# A Minibinder for an HTH LysR-Type Domain-Containing Protein

Target sequence: MRLDQLNFNHLFYFWRVAKLGHLTQAAQELHTSQSAVSTQIRQLEERLGEELFLREGRRLLLTDTGQLVLAYAENIFGLGQEMLGRLQGSASGVTRLRVGSVATLSRNYQENWIRPLLADPSVVLTLESGLLEGLISRLVQHQLDVVLANESVPSDSERPLHCQFLGSQSISLVGPASVWQSRSLRIPEDLEGMEVALPGPRHALRAQFEALCASAGVTPRLRAEVDDMAMLRLIARDSGWLTVLPEVVVQDELRTGILVKVGYSAGLQEHFYAITTRHRHRIEVLETLLERSSGRMGPS

Starting binder: SDADYIQQVLSYYVKFAGDNPKASKYALRYLRRAGLSDEEIREAAEEMVEYYDEDDPLYRLAKRILKRI

Computed backbone of the complex, before any changes:
């Protein structure tokens, strides 16, 4: 079958029905009858010589061929949406950059990574937070330009993704040199009863630290929960307690010796990735950020 | 959703504590302190049991969580 024999309106109707999972909802979105939508899909199935939906139950279930066709339709119409969005952006004289970040991503890294965008008046930045699979789905549908994540994702022919390692940041226990100079702790074994300040329980650093302590059955004495990294840095300097935070947050204090590292665990790190589609339209500011970030820990 | 957050937390407990039986006790306590209900934790753990193979550490941790709730 030649490409000019494929009806892209039929494919579009299939795409919307498959995405919504409900024929009635798709008909409402498309401003047409349920029977008209069903006819469009049936004509697509006839043209392809394959059924795309299973013929039973109230739920729409895709065949194996339906799954394949949906994966390609998402790319086709996602690119169409991207093209229209770029034409609108070019007419207004701004570059739109749509960034999704996984909800568990360290906020200090995200802020450092986007900082050059905040200084550029020609960039309109959209930031959203979400779960990895939902963000990847929107990325594939060309509703996001880049996803920042703390884990890599596989790429395949159905989801042609590019996953670039941006770097990692070490997480260390630190304390003021006036209290902790010349001391080193085995992490986690020496932490029982130690006074600590930590991020709140929804922070990825907190969950990792607690899991590490659980491996040895130790319980530090929590003295403060602080989600603001700038405030946690101040507590590290002033309290006499141990704080657990990314080293980049206190890099200057470590360099000058006001704070010292008291302990470290090699597994206590955060890895950062940028995830894009392989066939994305080139956005100059994004390419600059990806090249700047390649293979390096972000300074802070 | 809270389900993905719960799975992420459990992955850290697998990473650092392995499939140690006490890891489920500590992980459950952590999730409760994070403000998650036992029903939310149960739903996420049931999804993990359906998704992962029986020899996966995440499957085993999810199963132990379900037994404690």
């Amino acid at each position: 079958m030649r490409l000019d024999q494929l009806n892209f309106n039929h494919l579009f109707y299939f795409w919307r029905v498959a995405k919504l999972g409900h024929l009635t909802q798709a008909a409402q979105e498309l401003h047409t009858s349920q029977s008209a939508v069903s006819t469009q899909i049936r004509q697509l199935e006839e043209r392809l010589g394959e059924e795309l939906f299973l013929r039973e139950g109230r739920r729409l279930l895709l065949t194996d061929t339906g799954q394949l066709v949906l994966a390609y339709a998402e790319n086709i119409f996602g690119l169409g949406q991207e093209m229209l969005g770029r034409l609108q952006g070019s007419a207004s004289g701004v570059t739109r950059l749509r960034v999704g970040s996984v909800a568990t991503l360290s906020r200090n890294y995200q802020e450092n990574w986007i900082r050059p965008l905040l200084a550029d008046p020609s960039v309109v930045l959209t930031l959203e937070s979400g779960l990895l699979e939902g963000l990847i789905s929107r990325l594939v549908q060309h509703q996001l330009d880049v996803v920042l994540a703390n884990e890599s994702v596989p790429s395949d022919s159905e989801r042609p993704l590019h996953c670039q390692f941006l770097g990692s940041q070490s997480i260390s226990l630190v304390g003021p040199a006036s209290v902790w100079q010349s001391r080193s702790l085995r992490i986690p074994e020496d932490l029982e009863g130690m006074e600590v300040a930590l991020p709140g329980p929804r922070h990825a650093l907190r969950a990792q630290f607690e899991a590490l302590c659980a491996s040895a059955g130790v319980t530090p004495r929590l003295r403060a929960e602080v989600d603001d990294m700038a405030m946690l840095r101040l507590i590290a300097r002033d309290s006499g307690w141990l704080t657990v935070l990314p080293e980049v947050v206190v890099q200057d204090e470590l360099r000058t010796g006001i704070l010292v590292k008291v302990g470290y665990s090699a597994g206590l790190q955060e890895h950062f990735y940028a995830i894009t589609t392989r066939h994305r339209h080139r956005i100059e500011v994004l390419e600059t950020l990806l090249e700047r970030s390649s293979g390096r820990m972000g300074p802070s | 959703s809270d389900a993905d957050y719960i799975q992420q937390v459990l992955s850290y407990y697998v990473k650092f504590a392995g499939d140690n039986p006490k890891a489920s006790k500590y992980a459950l306590r952590y999730l409760r302190r994070a403000g998650l209900s036992d029903e939310e934790i149960r739903e996420a753990a049931e999804e993990m049991v359906e998704y992962y193979d029986e020899d996966d550490p995440l499957y085993r941790l999810a199963k132990r969580i379900l037994k404690r709730i």

The binder has 69 residues, so every residue numbered above 100 here is the target's. The starting design lays its first two helices against a target helix running from Ala204 to Ser215, and also reaches loop residues Pro201, Arg202 and Gly267.

All structures and binding outcomes here are computed, not measured. Each round mutates the parent, the best design so far.

## Round 1: phenylalanine 16 to leucine, arginine 33 to glutamate

Phe16, on binder helix 1, rests against the target's Gln208, Ala211, Leu212, Gly267 and Leu268. Arg33, on helix 2, forms a salt bridge with Glu210, close to the like-charged Arg206. If we introduce both mutations, the model shows looser binding.

Leu16 no longer reaches Leu268, Glu33 finds no steady partner, and three hydrogen bonds vanish elsewhere. Reduced packing and the lost charge pair may both contribute. The parent stays.

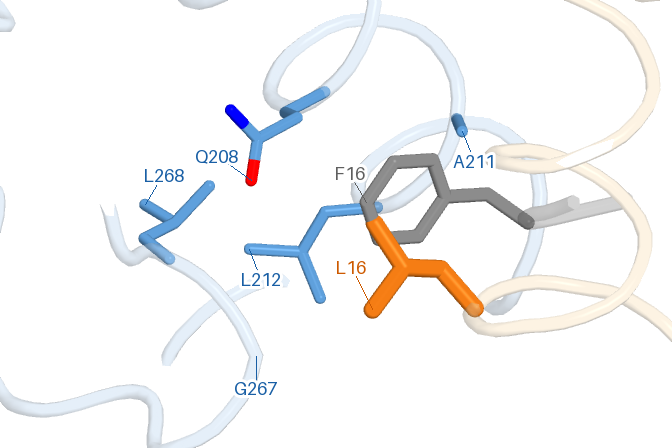
Phenylalanine 16 (gray) to leucine (orange), beside target Gln208, Leu212 and Leu268 (blue). The close-ups each come from a single predicted structure, whose polar contacts are dashed; some don't hold up in repeat predictions, and the text doesn't count them.

## Round 2: tyrosine 13 to tryptophan, phenylalanine 16 to histidine

Tyr13 lies against Glu210, Ala211 and Ala214, one helical turn from Phe16. The predicted effect of this pair on the binder's hold: much looser.

Trp13 keeps the same partners, but His16 retains only Ala211 and Leu212, and Lys15 loses its hydrogen bond to the Gly267 backbone. A smaller, polar ring probably suits this largely nonpolar patch poorly, though tryptophan may share the cost. Neither is kept.

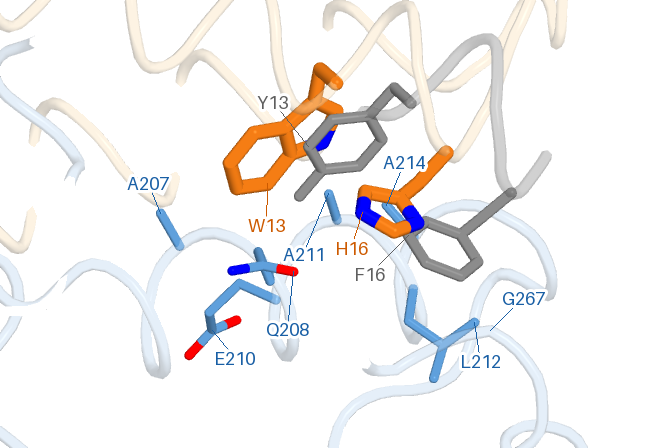
Phenylalanine 16 to histidine and tyrosine 13 to tryptophan, near target Glu210, Ala211 and Leu212.

## Round 3: tyrosine 13 to tryptophan, glycine 18 to proline

The same mutation at 13 now accompanies one at Gly18, a loop residue without steady target contact. Swapping in both is expected to leave a far weaker binder.

Trp13 again keeps its partners, Pro18 makes no lasting contact, and Gln8 gains a hydrogen bond to Thr104, so contacts do not explain the drop. Rigid proline may strain the loop. The parent is retained.

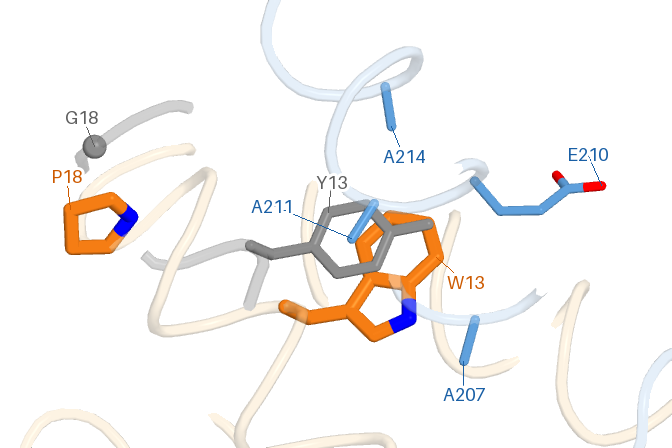
Tyrosine 13 to tryptophan and glycine 18 to proline, with target Glu210, Ala211 and Ala214.

## Round 4: tyrosines 12 and 13 to histidine

Tyr12 covers Ala207 and Gln208, while Tyr13 spans Glu210, Ala211 and Ala214. Applied to the parent, these mutations strongly disfavor predicted binding.

His12 keeps both partners, but His13 holds only Ala211, and Tyr30 and Ala34 each lose a hydrogen bond. Two smaller, more polar rings together may cover the target helix less well. Both are discarded.

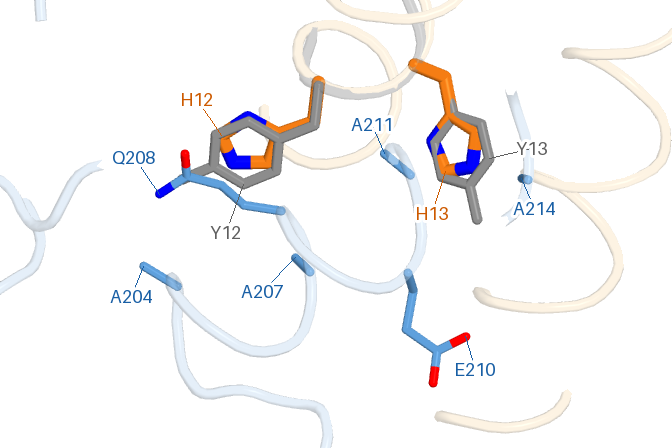
Tyrosines 12 and 13 to histidine, along target Ala207, Gln208 and Ala211.

## Round 5: alanine 3 to tyrosine, alanine 17 to leucine

On helix 1, Ala3 has no steady contact and Ala17 touches Ser215. The computed binding outlook for this pair is positive.

Leu17 reaches Ala214 as well as Ser215, while Tyr3 finds no steady partner. Tyr13 gives up Ala214 and Phe16 gives up Leu268. The longer nonpolar side chain at 17 plausibly fills space beside these small target residues, though its effect is not isolated. This design becomes the parent.

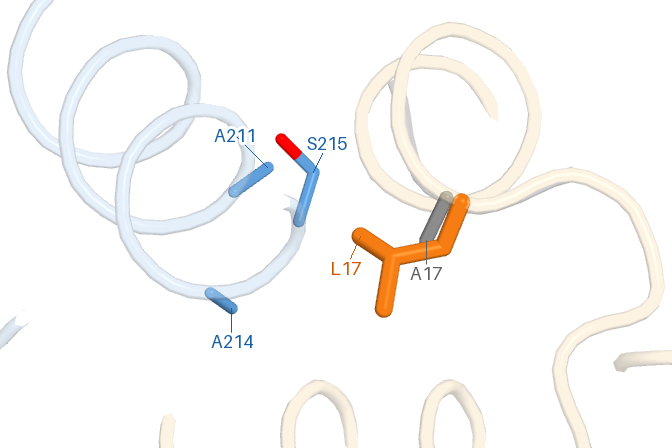
Alanine 17 to leucine, beside target Ala214 and Ser215.

## Round 6: phenylalanine 16 to tyrosine, arginine 33 to phenylalanine

Phe16 now contacts Gln208, Ala211, Leu212 and Gly267, and Arg33 still pairs with Glu210. Think of these mutations as neutral for predicted binding.

Tyr16 preserves most of the packing and hydrogen-bonds to Gln208 and the Gly267 backbone. Phe33 trades the salt bridge for contact with Pro201 and Arg206. A six-membered ring seems to suit 16 with or without a hydroxyl. The parent stays.

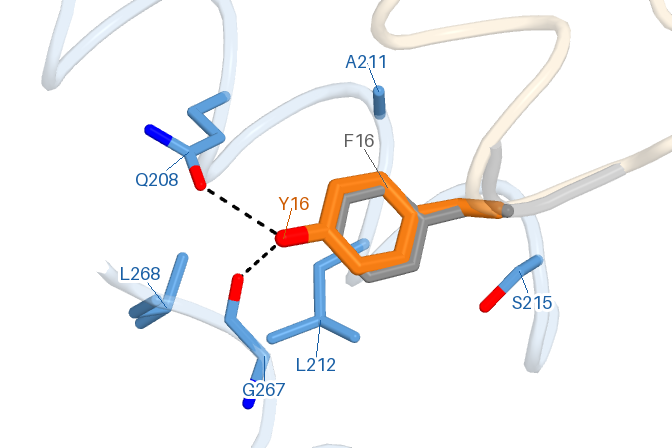
Phenylalanine 16 to tyrosine, among target Gln208, Leu212 and Gly267.

## Round 7: aspartate 4 to tyrosine, leucine 17 to methionine

Asp4, early in helix 1, has no steady contact, and Leu17 sits against Ala214 and Ser215. If we introduce these two, the model shows tighter binding.

Met17 keeps leucine's partners, while Tyr4 settles onto a new patch formed by Leu132, Glu133, Ile136, Val153 and Pro154. The binder's Gln8 and Tyr51 also gain contacts along the neighboring target loop. Burying an aromatic ring on this mostly hydrophobic surface is the likeliest explanation. Both mutations carry forward.

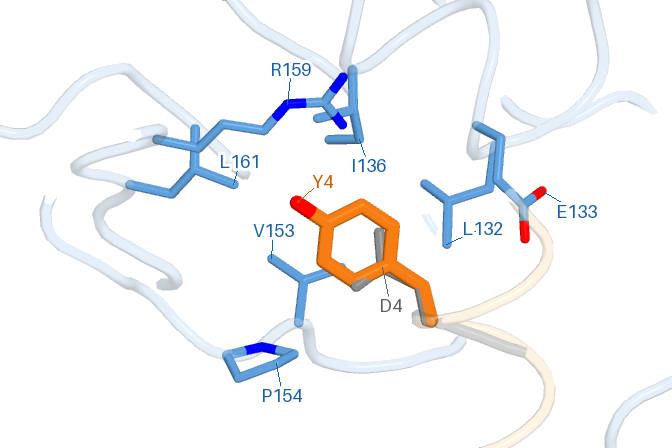
Aspartate 4 to tyrosine, with target Leu132, Ile136, Val153 and Pro154.

## Round 8: aspartate 2 to alanine, phenylalanine 16 to leucine

Asp2, in the opening loop, forms a salt bridge with Arg202, and Phe16 sits between Gln208 and Gly267. The modelled effect on the binder's hold: looser.

Ala2 loses the bridge, Leu16 loses Gln208, and Lys15 shifts its hydrogen bond from Gly267 to His271. As in round 1, leucine covers less than the ring did, which may account for the decline. Neither is kept.

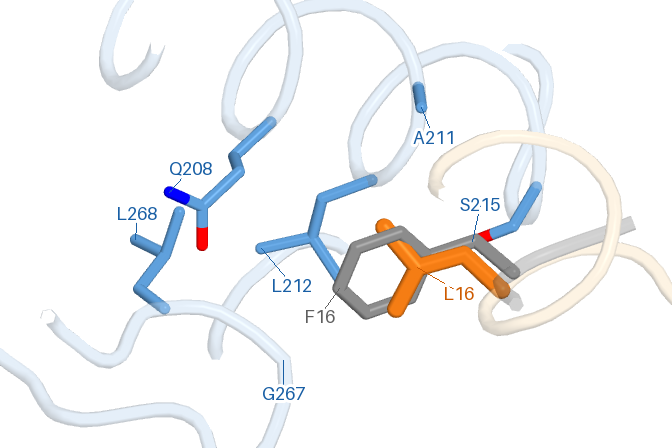
Phenylalanine 16 to leucine, near target Gln208, Ala211 and Leu212.

## Round 9: tyrosines 3 and 30 to phenylalanine

Tyr3 grazes Glu133 and Pro154. Tyr30, on helix 2, lies against Pro201, Arg206, Ala207 and Glu210, hydrogen-bonding to the backbones of Pro201 and Ala207. Swapping in phenylalanines is expected to leave about as good a binder.

Phe3 has no steady contact, and Phe30 keeps the packing without the hydrogen bonds. The ring at 30 apparently matters more than its hydroxyl. The parent is unchanged.

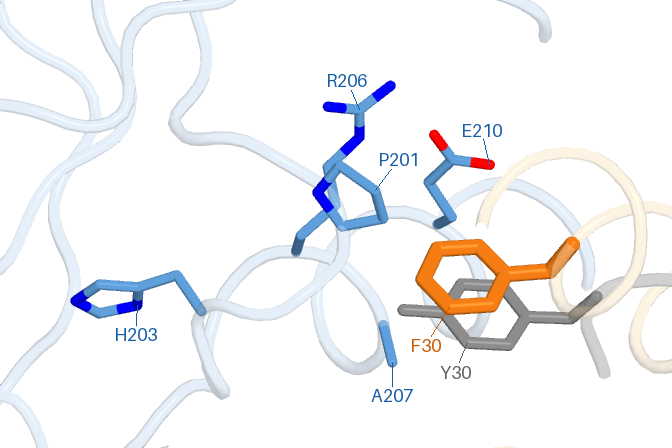
Tyrosine 30 to phenylalanine, beside target Pro201, Arg206, Ala207 and Glu210.

## Round 10: tyrosine 12 to leucine, phenylalanine 16 to isoleucine

Tyr12 now covers Ala204, Ala207 and Gln208, one turn from Phe16 and its patch around Leu212. Applied to the parent, this pair strongly disfavors computed binding.

Leu12 loses Ala204 and Ile16 loses Gly267. Lys15 drops its hydrogen bond, and Tyr4 slips from Ile136 and Val153. Branched side chains may seat helix 1 differently from flat rings, disturbing distant contacts. Both are dropped.

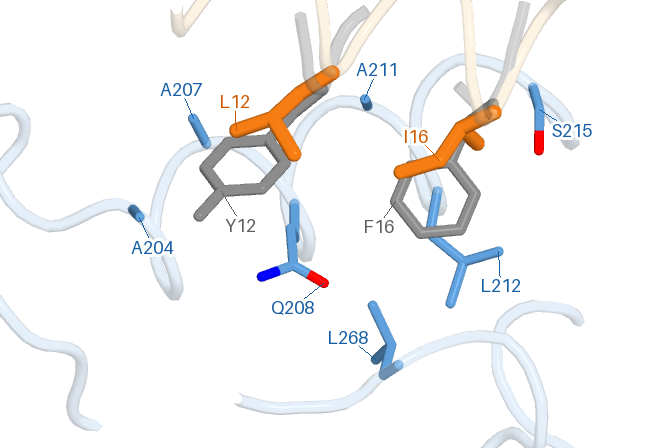
Phenylalanine 16 to isoleucine and tyrosine 12 to leucine, along target Ala204, Gln208 and Leu212.

## Round 11: serine 1 to aspartate, aspartate 2 to glycine

Ser1 only brushes Glu133, and Asp2 pairs with Arg202. The predicted binding outlook is neutral.

Asp1 remains marginal, Gly2 loses the salt bridge, and Tyr4 loses Ile136. This terminal charge pair seems dispensable, which points toward Leu16 as the cost in round 8. The parent stays.

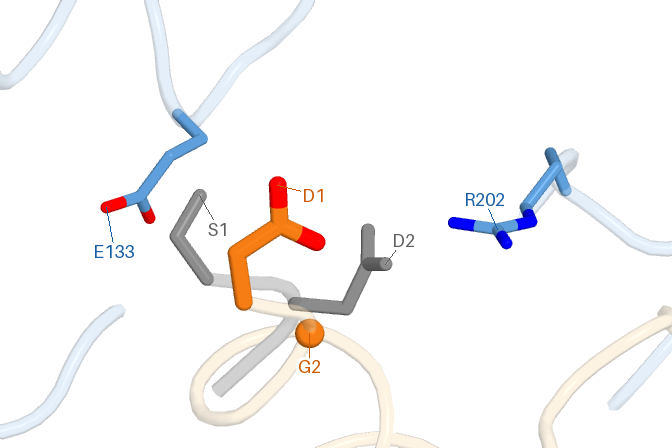
Aspartate 2 to glycine and serine 1 to aspartate, with target Glu133 and Arg202.

## Round 12: glutamine 7 to tyrosine, glutamine 8 to asparagine

On helix 1, Gln7 skims Ser152 and Pro154, while Gln8 rests on Glu151. Think of these mutations as an upgrade to predicted binding.

Tyr7 packs against Pro154, which Tyr51 relinquishes. Asn8 keeps Glu151 and adds a hydrogen bond to the Ser152 backbone. Aromatic rings pair well with proline, and the shorter amide may meet the loop more neatly, so either could help. This is the new parent.

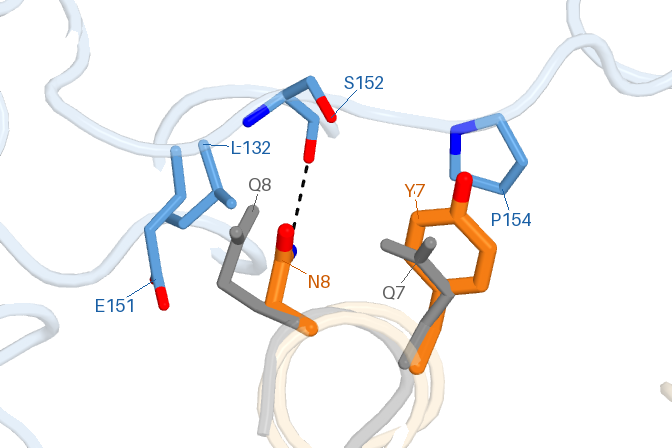
Glutamine 8 to asparagine and glutamine 7 to tyrosine, beside target Glu151, Ser152 and Pro154.

## Round 13: tyrosine 5 to phenylalanine, tyrosine 12 to serine

Tyr5 lies against Pro201 and Arg202 and hydrogen-bonds to the Pro201 backbone. Tyr12 covers Ala204, Ala207 and Gln208. If we introduce both mutations, the model shows steady binding.

Phe5 keeps the packing without the bond, Ser12 still touches Ala207 and Gln208, and Lys15 gains a hydrogen bond to Gln208. Position 12 therefore need not be aromatic here, suggesting that the partner mutations contributed in rounds 4 and 10. Neither is adopted.

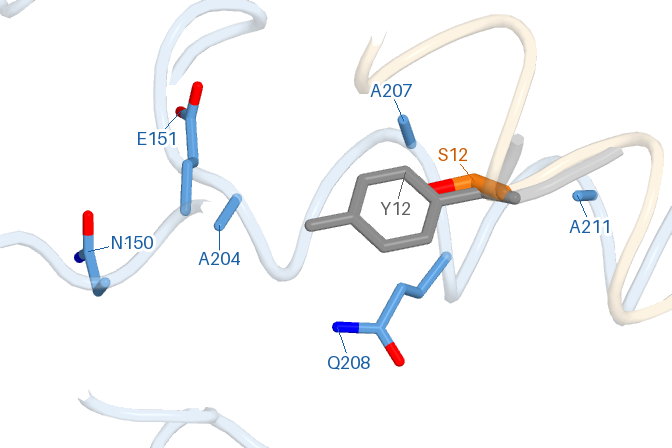
Tyrosine 12 to serine, near target Ala204, Ala207 and Gln208.

## Round 14: tyrosine 13 to phenylalanine, lysine 15 to glycine

Tyr13 now touches only Ala211, while Lys15 contacts Gly267 and hydrogen-bonds to its backbone. The computed effect on the binder's hold: neither tighter nor looser.

Phe13 keeps Ala211, and Gly15 has no steady contact. The Lys15 bond appears expendable, so its loss in earlier rounds may have been more symptom than cause. The parent stands.

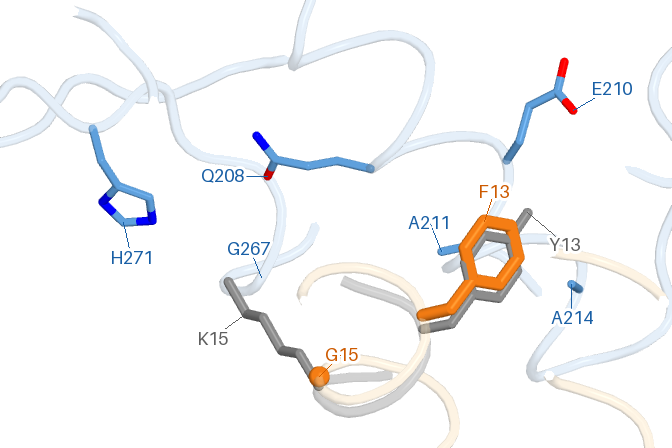
Tyrosine 13 to phenylalanine and lysine 15 to glycine, with target Ala211 and Gly267.

## Round 15: tyrosine 13 to tryptophan, alanine 45 to leucine

Tyr13 rests on Ala211, and Ala45, on helix 3, has no steady target contact. Swapping in this pair is expected to leave a comparable binder.

Trp13 adds Glu210, and Leu45 gains no partner. Tolerance of tryptophan here casts suspicion on His16 and Pro18 in rounds 2 and 3, although the parent has since changed. Neither mutation is kept.

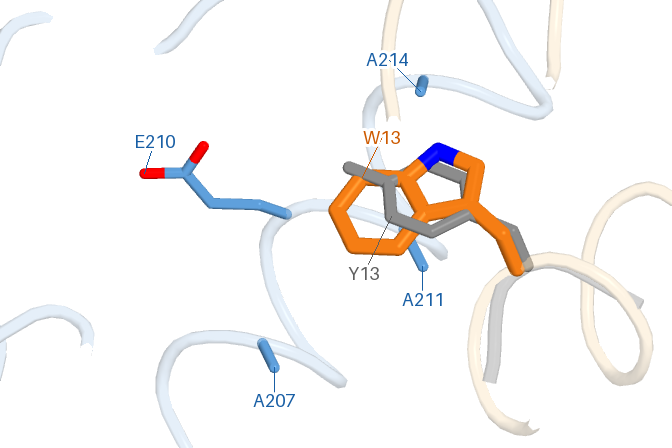
Tyrosine 13 to tryptophan, beside target Glu210 and Ala211.

## The final design

The best design comes from round 12: SDYYYIYNVLSYYVKFMGDNPKASKYALRYLRRAGLSDEEIREAAEEMVEYYDEDDPLYRLAKRILKRI

It differs from the start by Tyr3, Tyr4, Tyr7, Asn8 and Met17. Its predicted binding is far better, and its interface is modelled with confidence.

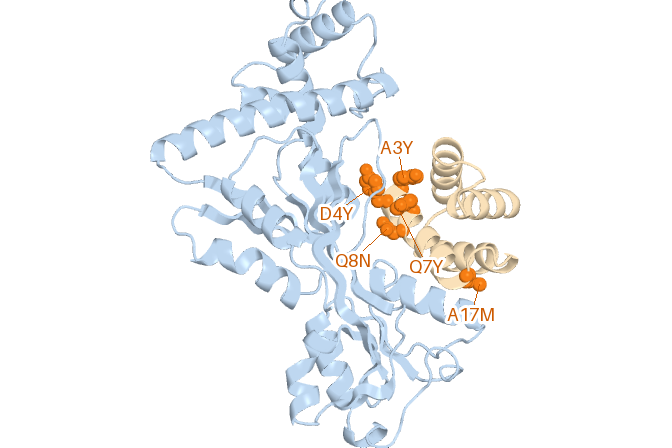
The final complex, target pale blue and binder pale orange, with mutated side chains as orange spheres.

## What this target wants

The predictions favor a binder whose first helix bridges two target surfaces. At one end, they favor an aromatic ring at 4 over Ile136, Val153 and Pro154, another at 7 against Pro154, and a short amide at 8 bonding to the Ser152 backbone. At the other, they favor phenylalanine or tyrosine at 16 beside Ala211 and Leu212, and leucine or methionine at 17 over Ala214 and Ser215. These preferences are inferred from paired mutations.

Rings at 5 and 30 pack around Pro201 and seem not to need hydroxyls. Position 13 accepts phenylalanine, tyrosine or tryptophan in the last parent, 12 tolerates serine, and the charges at 2, 15 and 33 appear replaceable.

The predictions argue against leucine, isoleucine or histidine at 16 and, less certainly, against proline at 18, glutamate at 33, leucine at 12, and histidines at both 12 and 13.